The binder covers a patch of helix and strand on its target, a response regulator receiver domain-containing protein. Acidic side chains lie among hydrophobic ones on this surface, which the binder, a nanobody, meets with its CDR2 and CDR3 loops.

Target: MYYSCAIVDDEQHAIDVLLDYIEDTHFLRLADAFDNPVDALKTISAGDQIDFLFLDIDMDGMKGTELSQHLRSKARFVIYASSHLENEVRRIDSNFECYLGKPISMKRFTGTIDKLLRLNNLPMNN

Starting nanobody: QVQLVETGGGLVQAGGSLRLSCAASGSISSINNMGWFRQAPGKEREFVATIVLSGGRTYYADSVKGRFTISRDNGKNMVYLQMHSLKPEDTAIYYCAATLNYSLRSALTYDYWGQGTQVTVSS

Here is the predicted structure of the unmutated complex.
């Protein structure tokens, strides 16, 4: 069993970090990655549901918090990947499941995923 | 504008190999990804493989992982698909595609397409 992941971040380096972490996490599978929120909205809206949606907040054209509102029915968990402090993010959007402050370490990435799965009684086995 | 031209398609027996090439010309400096899609008769176009031109990161459909390899030349204007252990279900028209945006698997986000090259795998 695998949980699907999608990444939306306008910085390719930030995408690459999360791609490496997903590849190194056996129960995760990449669904897609986008550097453009409009492309992400179009593609994810047309596709299957995503388990983990990683969103950068400040993107040209559409903020990650706006994108999250449009994609709420398509994502089980929304995780903001941001340089902003967590309390600043919660003032903007109270509906996200978790926050990953940049720079993101493998330890914080896996810890956040493990926490979400445990709190929701979801298995971590392949 | 970007033009893509595929070569290397043909007829091959099951278990055989082929190498597809895609030559890009025109305004190629802004291309972020190049990849391969395929379409069998009566089926939807499906993702095969893509390469991010900056850094060379590659992605594959599960159905071809371990059998197909995408690569590029140093000039970033040629992309190759090396296909090994070919199966009859690999029979399709193979399309080269390019995008200016970072997108991996969705045909909806690729901006430029070649005319396609036929690959036929006989049993």
């Amino acid at each position: 069993m695998y949980y699907s992941c999608a990444i939306v971040d306008d910085e390719q380096h930030a995408i690459d970090v999360l791609l490496d972490y997903i590849e190194d996490t056996h129960f995760l599978r990449l669904a897609d990655a986008f550097d453009n929120p409009v492309d992400a909205l179009k593609t994810i809206s047309a596709g299957d549901q995503i388990d983990f949606l990683f969103l950068d907040i400040d993107m040209d054209g559409m903020k990650g918090t706006e994108l999250s509102q449009h994609l709420r029915s398509k994502a089980r968990f929304v995780i903001y990947a941001s340089s902003h402090l967590e309390n600043e993010v919660r003032r903007i959007d109270s509906n996200f499941e978790c926050y990953l402050g940049k720079p993101i370490s493998m330890k914080r990435f896996t810890g956040t995923i493990d926490k979400l799965l445990r709190l929701n009684n979801l298995p971590m086995n392949n | 504008q970007v033009q893509l031209v595929e070569t290397g398609g043909g007829l091959v027996q099951a278990g055989g190999s082929l190498r597809l090439s895609c030559a890009a010309s025109g305004s190629i400096s802004s291309i972020n990804n190049m990849g391969w899609f395929r379409q069998a008769p009566g089926k939807e176009r499906e993702f095969v493989a893509t390469i991010v031109l900056s850094g060379g990161r590659t992605y594959y459909a599960d159905s071809v992982k371990g059998r197909f390899t995408i690569s590029r030349d140093n000039g970033k204007n040629m992309v190759y698909l090396q296909m090994h252990s070919l199966k009859p279900e690999d029979t399709a028209i193979y399309y080269c595609a390019a995008t200016l945006n970072y997108s991996l698997r969705s045909a909806l986000t690729y901006d430029y397409w070649g005319q396609g090259t036929q690959v036929t795998v006989s049993s």

All structures and binding outcomes here are computed predictions, not laboratory measurements. Numbering runs sequentially along each chain rather than by an antibody scheme. Each round makes substitutions in the nanobody's parent sequence, the best design so far.

Round 1 makes N101S+Y102L in CDR3. N101 hydrogen-bonds to the target's D39. Y102 packs against target Q12, I15, A33 and D35, and hydrogen-bonds to D16 and, through its backbone, D35. Does the variant gain or lose predicted affinity?

Result: It loses affinity, and no reliable pose emerges. Both side chains shrink, and either could be responsible.

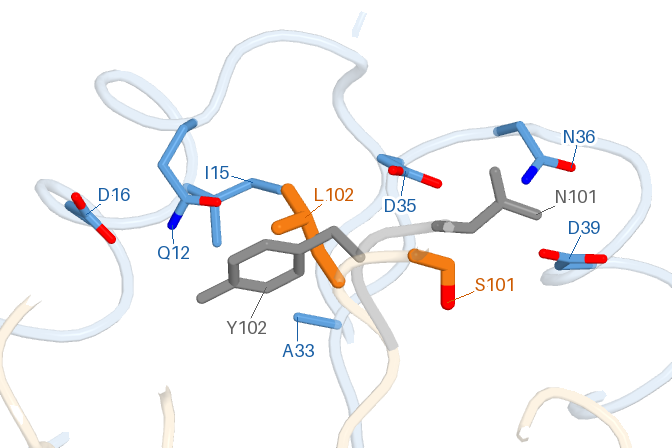
N101S+Y102L near target Q12, I15, D35 and D39, with old side chains gray, new ones orange and target residues blue. Dashes in these pictures mark polar contacts in a single prediction; only those that persist from model to model count as bonds in the text.

Round 2 pairs another replacement of Y102 with one of T109, a CDR3 residue resting on target D39. If we make Y102N+T109R, do we lose predicted affinity?

Result: Yes, it falls, and the placement is uncertain. Asparagine may be a poor stand-in for the ring, though the long arginine could also interfere.

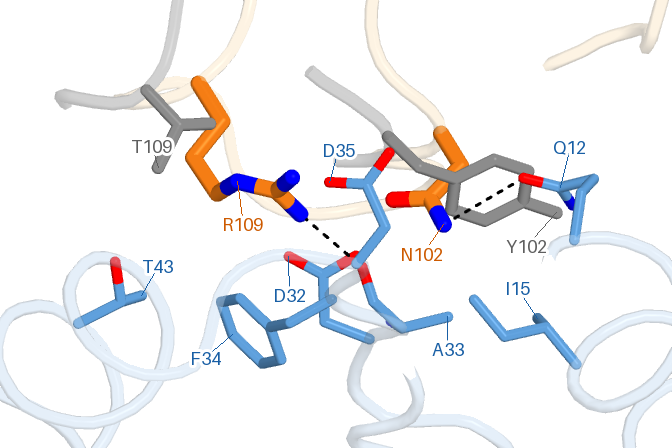
Y102N+T109R near target I15, A33, D35 and T43.

Round 3 turns to S103 in CDR3, which only grazes target D32, A33 and F34. How does S103I affect the modelled bound state?

Result: It is destabilised, with no dependable pose. A branched side chain may not fit so near the target's strand.

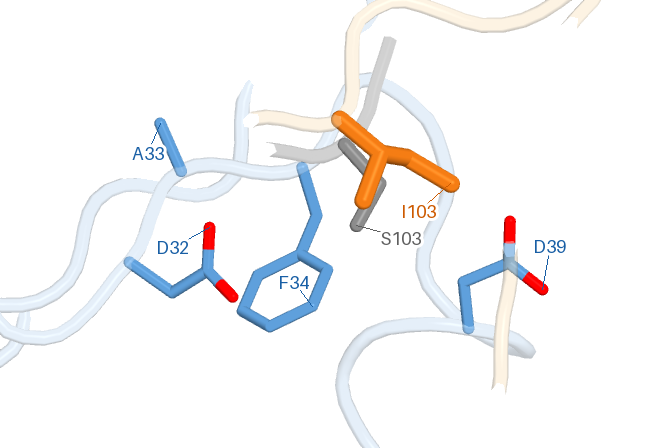
S103I beside target D32, A33 and F34.

Round 4 changes the same serine along with S106, which lies against target T43. Is S103M+S106L likely to harm predicted binding?

Result: Yes, it is likely harmful, and the binder has no clear placement. Two small polar residues become larger and hydrophobic, so crowding at either is plausible.

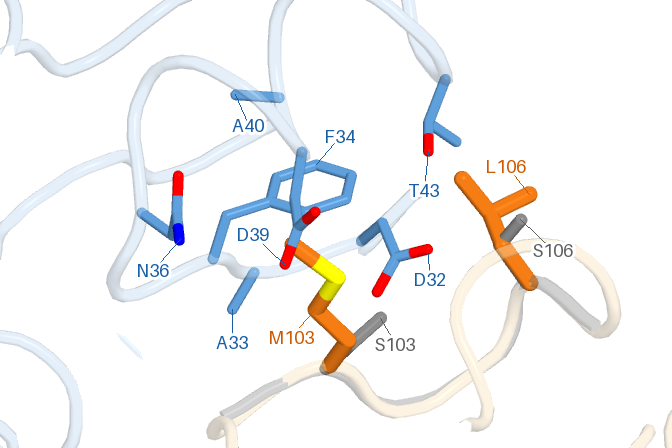
S103M+S106L laid onto the parent's pose, near target D32, F34 and T43.

Round 5 alters Y59 in CDR2, which packs on target L19 and L30, and N101, the partner of target D39. Is the binder with Y59W+N101K predicted to be weaker or stronger?

Result: Neither, so the parent stays. W59 adds contact with target E23, and K101 packs and forms a salt bridge with D39. Binder T109 gains target F34, while Y102 loses A33. The extra contacts bring no evident net benefit.

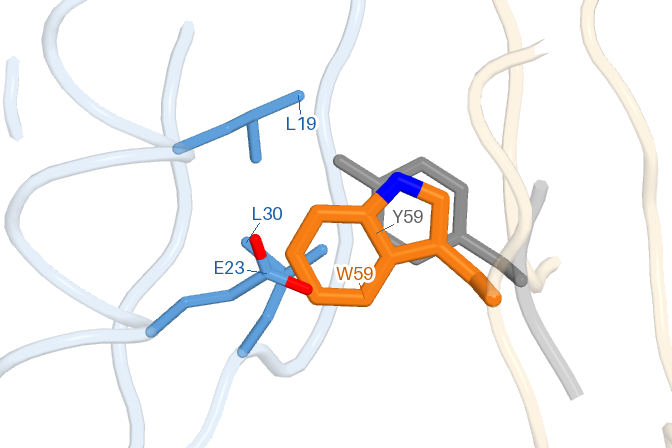
Y59W beside target L19, E23 and L30.

Round 6 removes the side chain of Y102, which spans target Q12, I15, A33 and D35. After Y102G, is the binder expected to hold on more or less avidly?

Result: Less avidly, it seems, and without a settled pose. Glycine can still make backbone hydrogen bonds, so the lost ring or added flexibility probably matters.

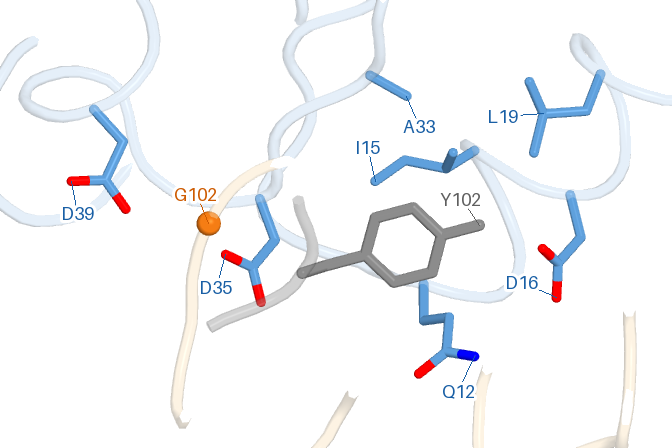
Y102G laid onto the parent's pose, near target Q12, I15, A33 and D35.

Round 7 puts a ring at S103, in light contact with target D32, A33 and F34. Does S103F gain or lose predicted affinity?

Result: It loses affinity and lacks a trustworthy pose. Isoleucine and phenylalanine have each fared poorly alone, suggesting little room here.

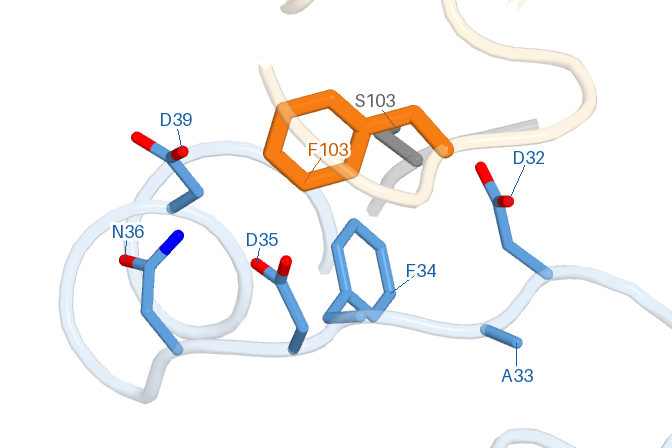
S103F beside target D32, A33 and F34.

Round 8 moves to R105 in CDR3, whose backbone hydrogen-bonds to target D32. If we make R105I, do we lose predicted affinity?

Result: No, we gain a great deal, and R105I joins the parent sequence. I105 keeps the backbone bond and packs on target L30 and D32, although binder Y59 loses L19. Arginine had no salt bridge to give up, and a compact hydrophobic side chain probably suits L30 better.

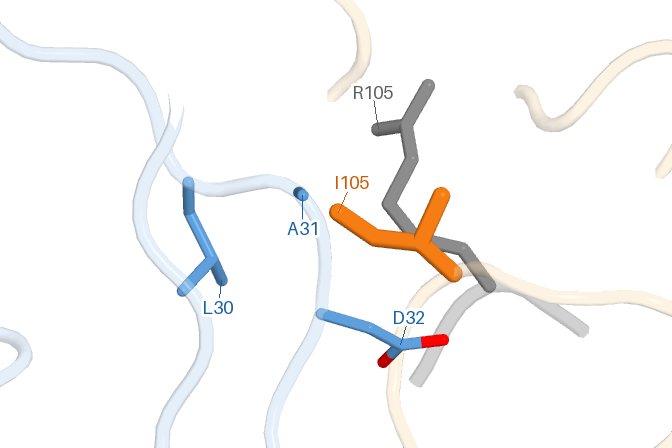
R105I beside target L30, A31 and D32.

Round 9 tests Y102, still against target Q12, I15, A33 and D35, in the new parent. What does Y102T do to the modelled bound state?

Result: It is greatly destabilised, and no convincing pose remains. Threonine offers a hydroxyl but presumably cannot cover the same surface.

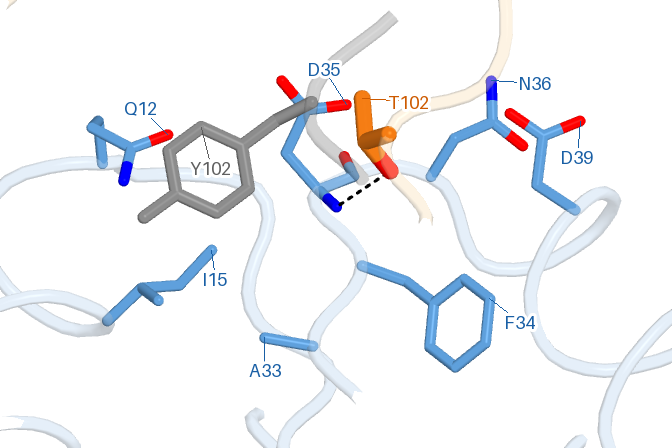
Y102T near target Q12, I15, A33 and D35.

Round 10 replaces that tyrosine together with I105, which packs on target L30 and D32. Is Y102M+I105Y likely to harm predicted binding?

Result: Yes, severely, leaving the pose unresolved. Two packing residues change at once, so their effects cannot be separated here.

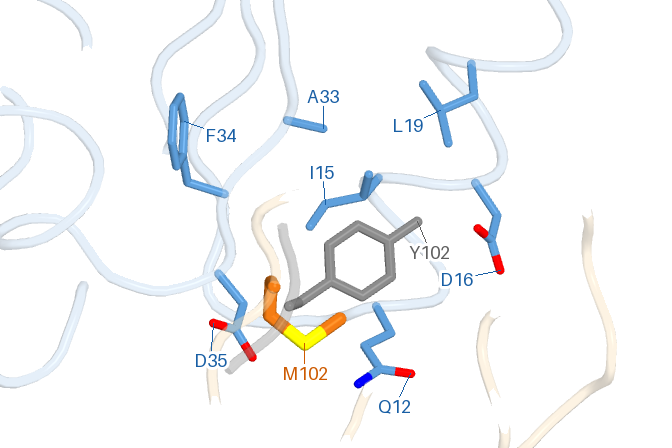
Y102M, from the paired variant laid onto the parent's pose, near target I15, A33 and D35.

Round 11 isolates the methionine, swapping only the ring that lies on target I15 and its neighbours. Is the binder with Y102M predicted to be weaker or stronger?

Result: Much weaker, again with no reliable pose. This substitution could explain round 10 by itself, leaving I105Y unjudged. A flexible hydrophobic chain apparently cannot replace the flat ring.

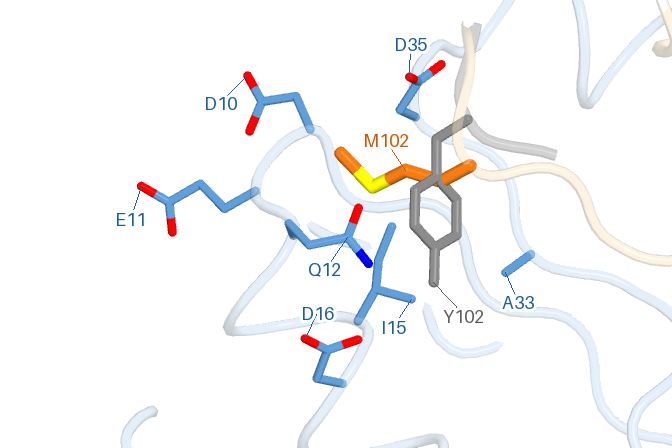
Y102M near target Q12, I15, D16 and D35.

Round 12 changes CDR3 neighbours L104, which packs on target L19 and A33, and I105, on L30 and D32. Both make backbone hydrogen bonds to D32. After L104F+I105L, is binding expected to be more or less avid?

Result: Far less avid, it seems, with the placement uncertain. Both positions stay hydrophobic, so shape probably matters at one or both.

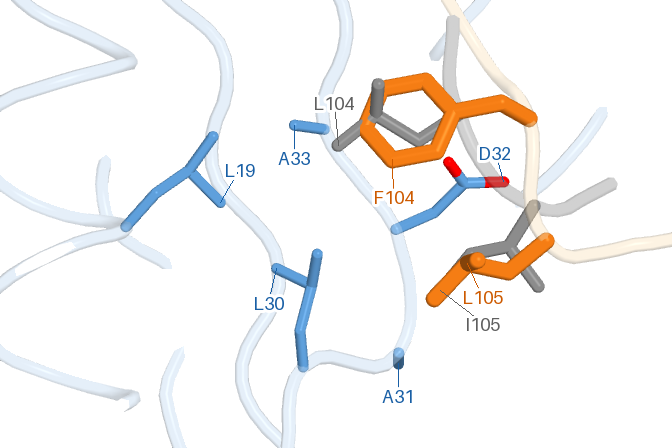
L104F+I105L near target L19, L30, D32 and A33.

Round 13 makes N101R+S106T. N101 hydrogen-bonds to target D39, while S106 touches T43 and now bonds to D32 through its backbone. Does the variant gain or lose predicted affinity?

Result: It gains affinity, and both substitutions are carried forward. R101 packs on D39, and T106 keeps serine's contacts while adding a hydrogen bond to D32. Binder S103 also bonds to D32, and both it and Y102 pack on target F34, although Y102 loses its hydrogen bonds to D16 and D35. The loop may sit better along the strand, but neither substitution can be credited alone.

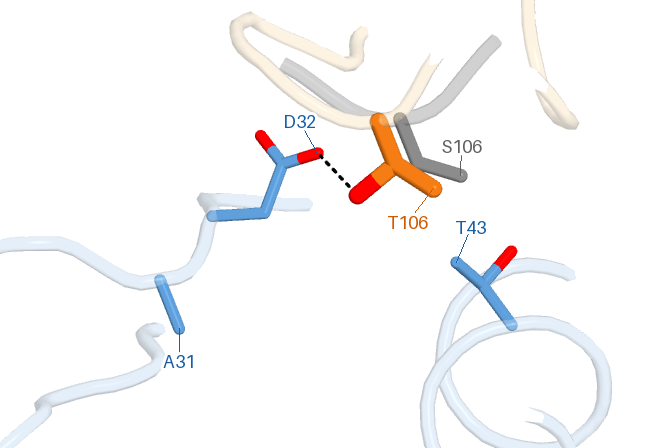
S106T beside target A31, D32 and T43.

Round 14 puts lysine at R101, lying on target D39, and at L104, lying on target L19. If we make R101K+L104K, do we lose predicted affinity?

Result: Yes, it falls sharply, and no firm pose is found. K101 was tolerated in round 5, so a charge beside hydrophobic L19 is the likelier cause, though this is not isolated.

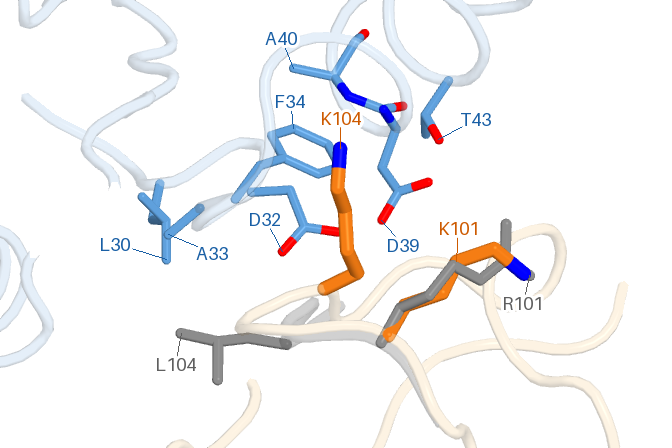
R101K+L104K laid onto the parent's pose, near target L30, D32, A33 and D39.

Round 15 changes only L104, with its side chain on target L19 and its backbone bonded to D32. How does L104Y affect the modelled bound state?

Result: It is strongly destabilised, without a credible pose. As with phenylalanine in round 12, a ring may be too bulky for this spot.

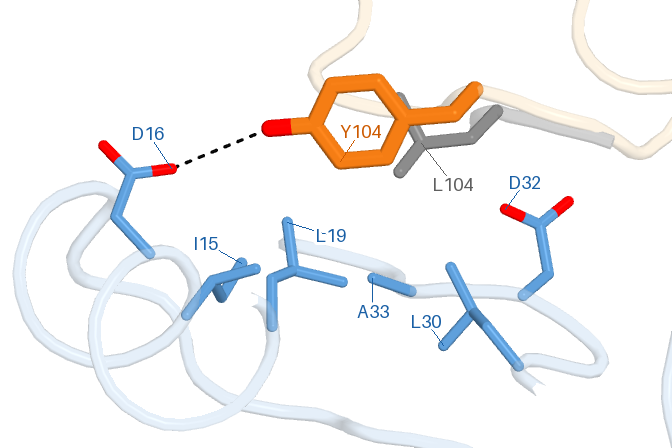
L104Y near target I15, L19, L30 and A33.

Round 16 alters the binder's N32 in CDR1 and L108 in CDR3, neither in consistent contact with the target. Is N32K+L108D likely to harm predicted binding?

Result: No, it is likely beneficial, and both enter the parent sequence. K32 forms a salt bridge with target D35, while D108 still makes no lasting contact. Target Q12 gains a backbone hydrogen bond with binder S54 and loses contact with Y102. The new charge pair is a plausible reason, but an indirect effect of D108 cannot be excluded.

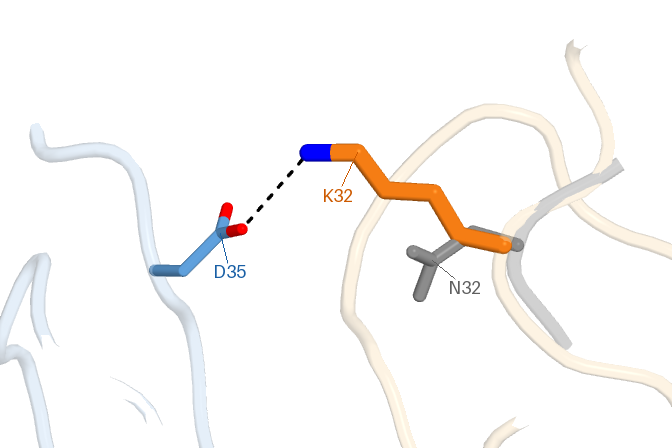
N32K beside target D35.

The best design overall carries N32K+N101R+R105I+S106T+L108D. Its interface is confidently modelled, and it is predicted to bind far better than the starting nanobody.

Final nanobody: QVQLVETGGGLVQAGGSLRLSCAASGSISSIKNMGWFRQAPGKEREFVATIVLSGGRTYYADSVKGRFTISRDNGKNMVYLQMHSLKPEDTAIYYCAATLRYSLITADTYDYWGQGTQVTVSS

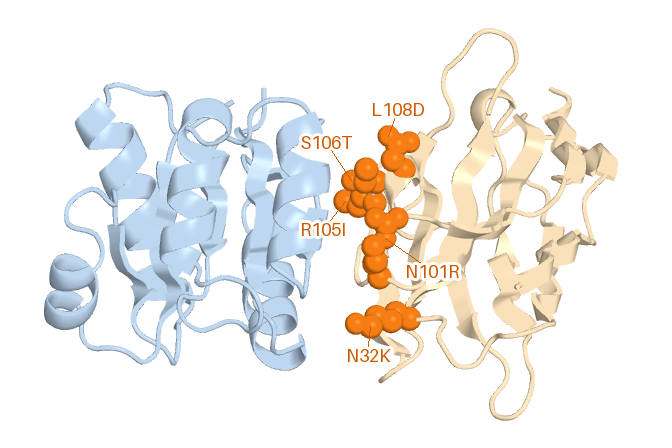
The whole final complex, target pale blue and binder pale orange, with side chains that differ from the start as orange spheres.

The predictions favor a CDR3 laid along the target's strand, with binder residues 103 to 106 hydrogen-bonding to target D32. They favor tyrosine at 102 over target I15, A33, F34 and D35, leucine at 104 against L19, and isoleucine at 105 against L30, the largest single gain. Small hydroxyl-bearing side chains suit 103 and 106.

Around this core, positive binder residues meet the target's acids: K32 pairs with D35, the untested R57 with D16, D20 and E23, and R101 rests on D39, though close to the like charge of target K42. The predictions argue against smaller or non-aromatic residues at 102, bulk at 103, and a ring or probably a charge at 104.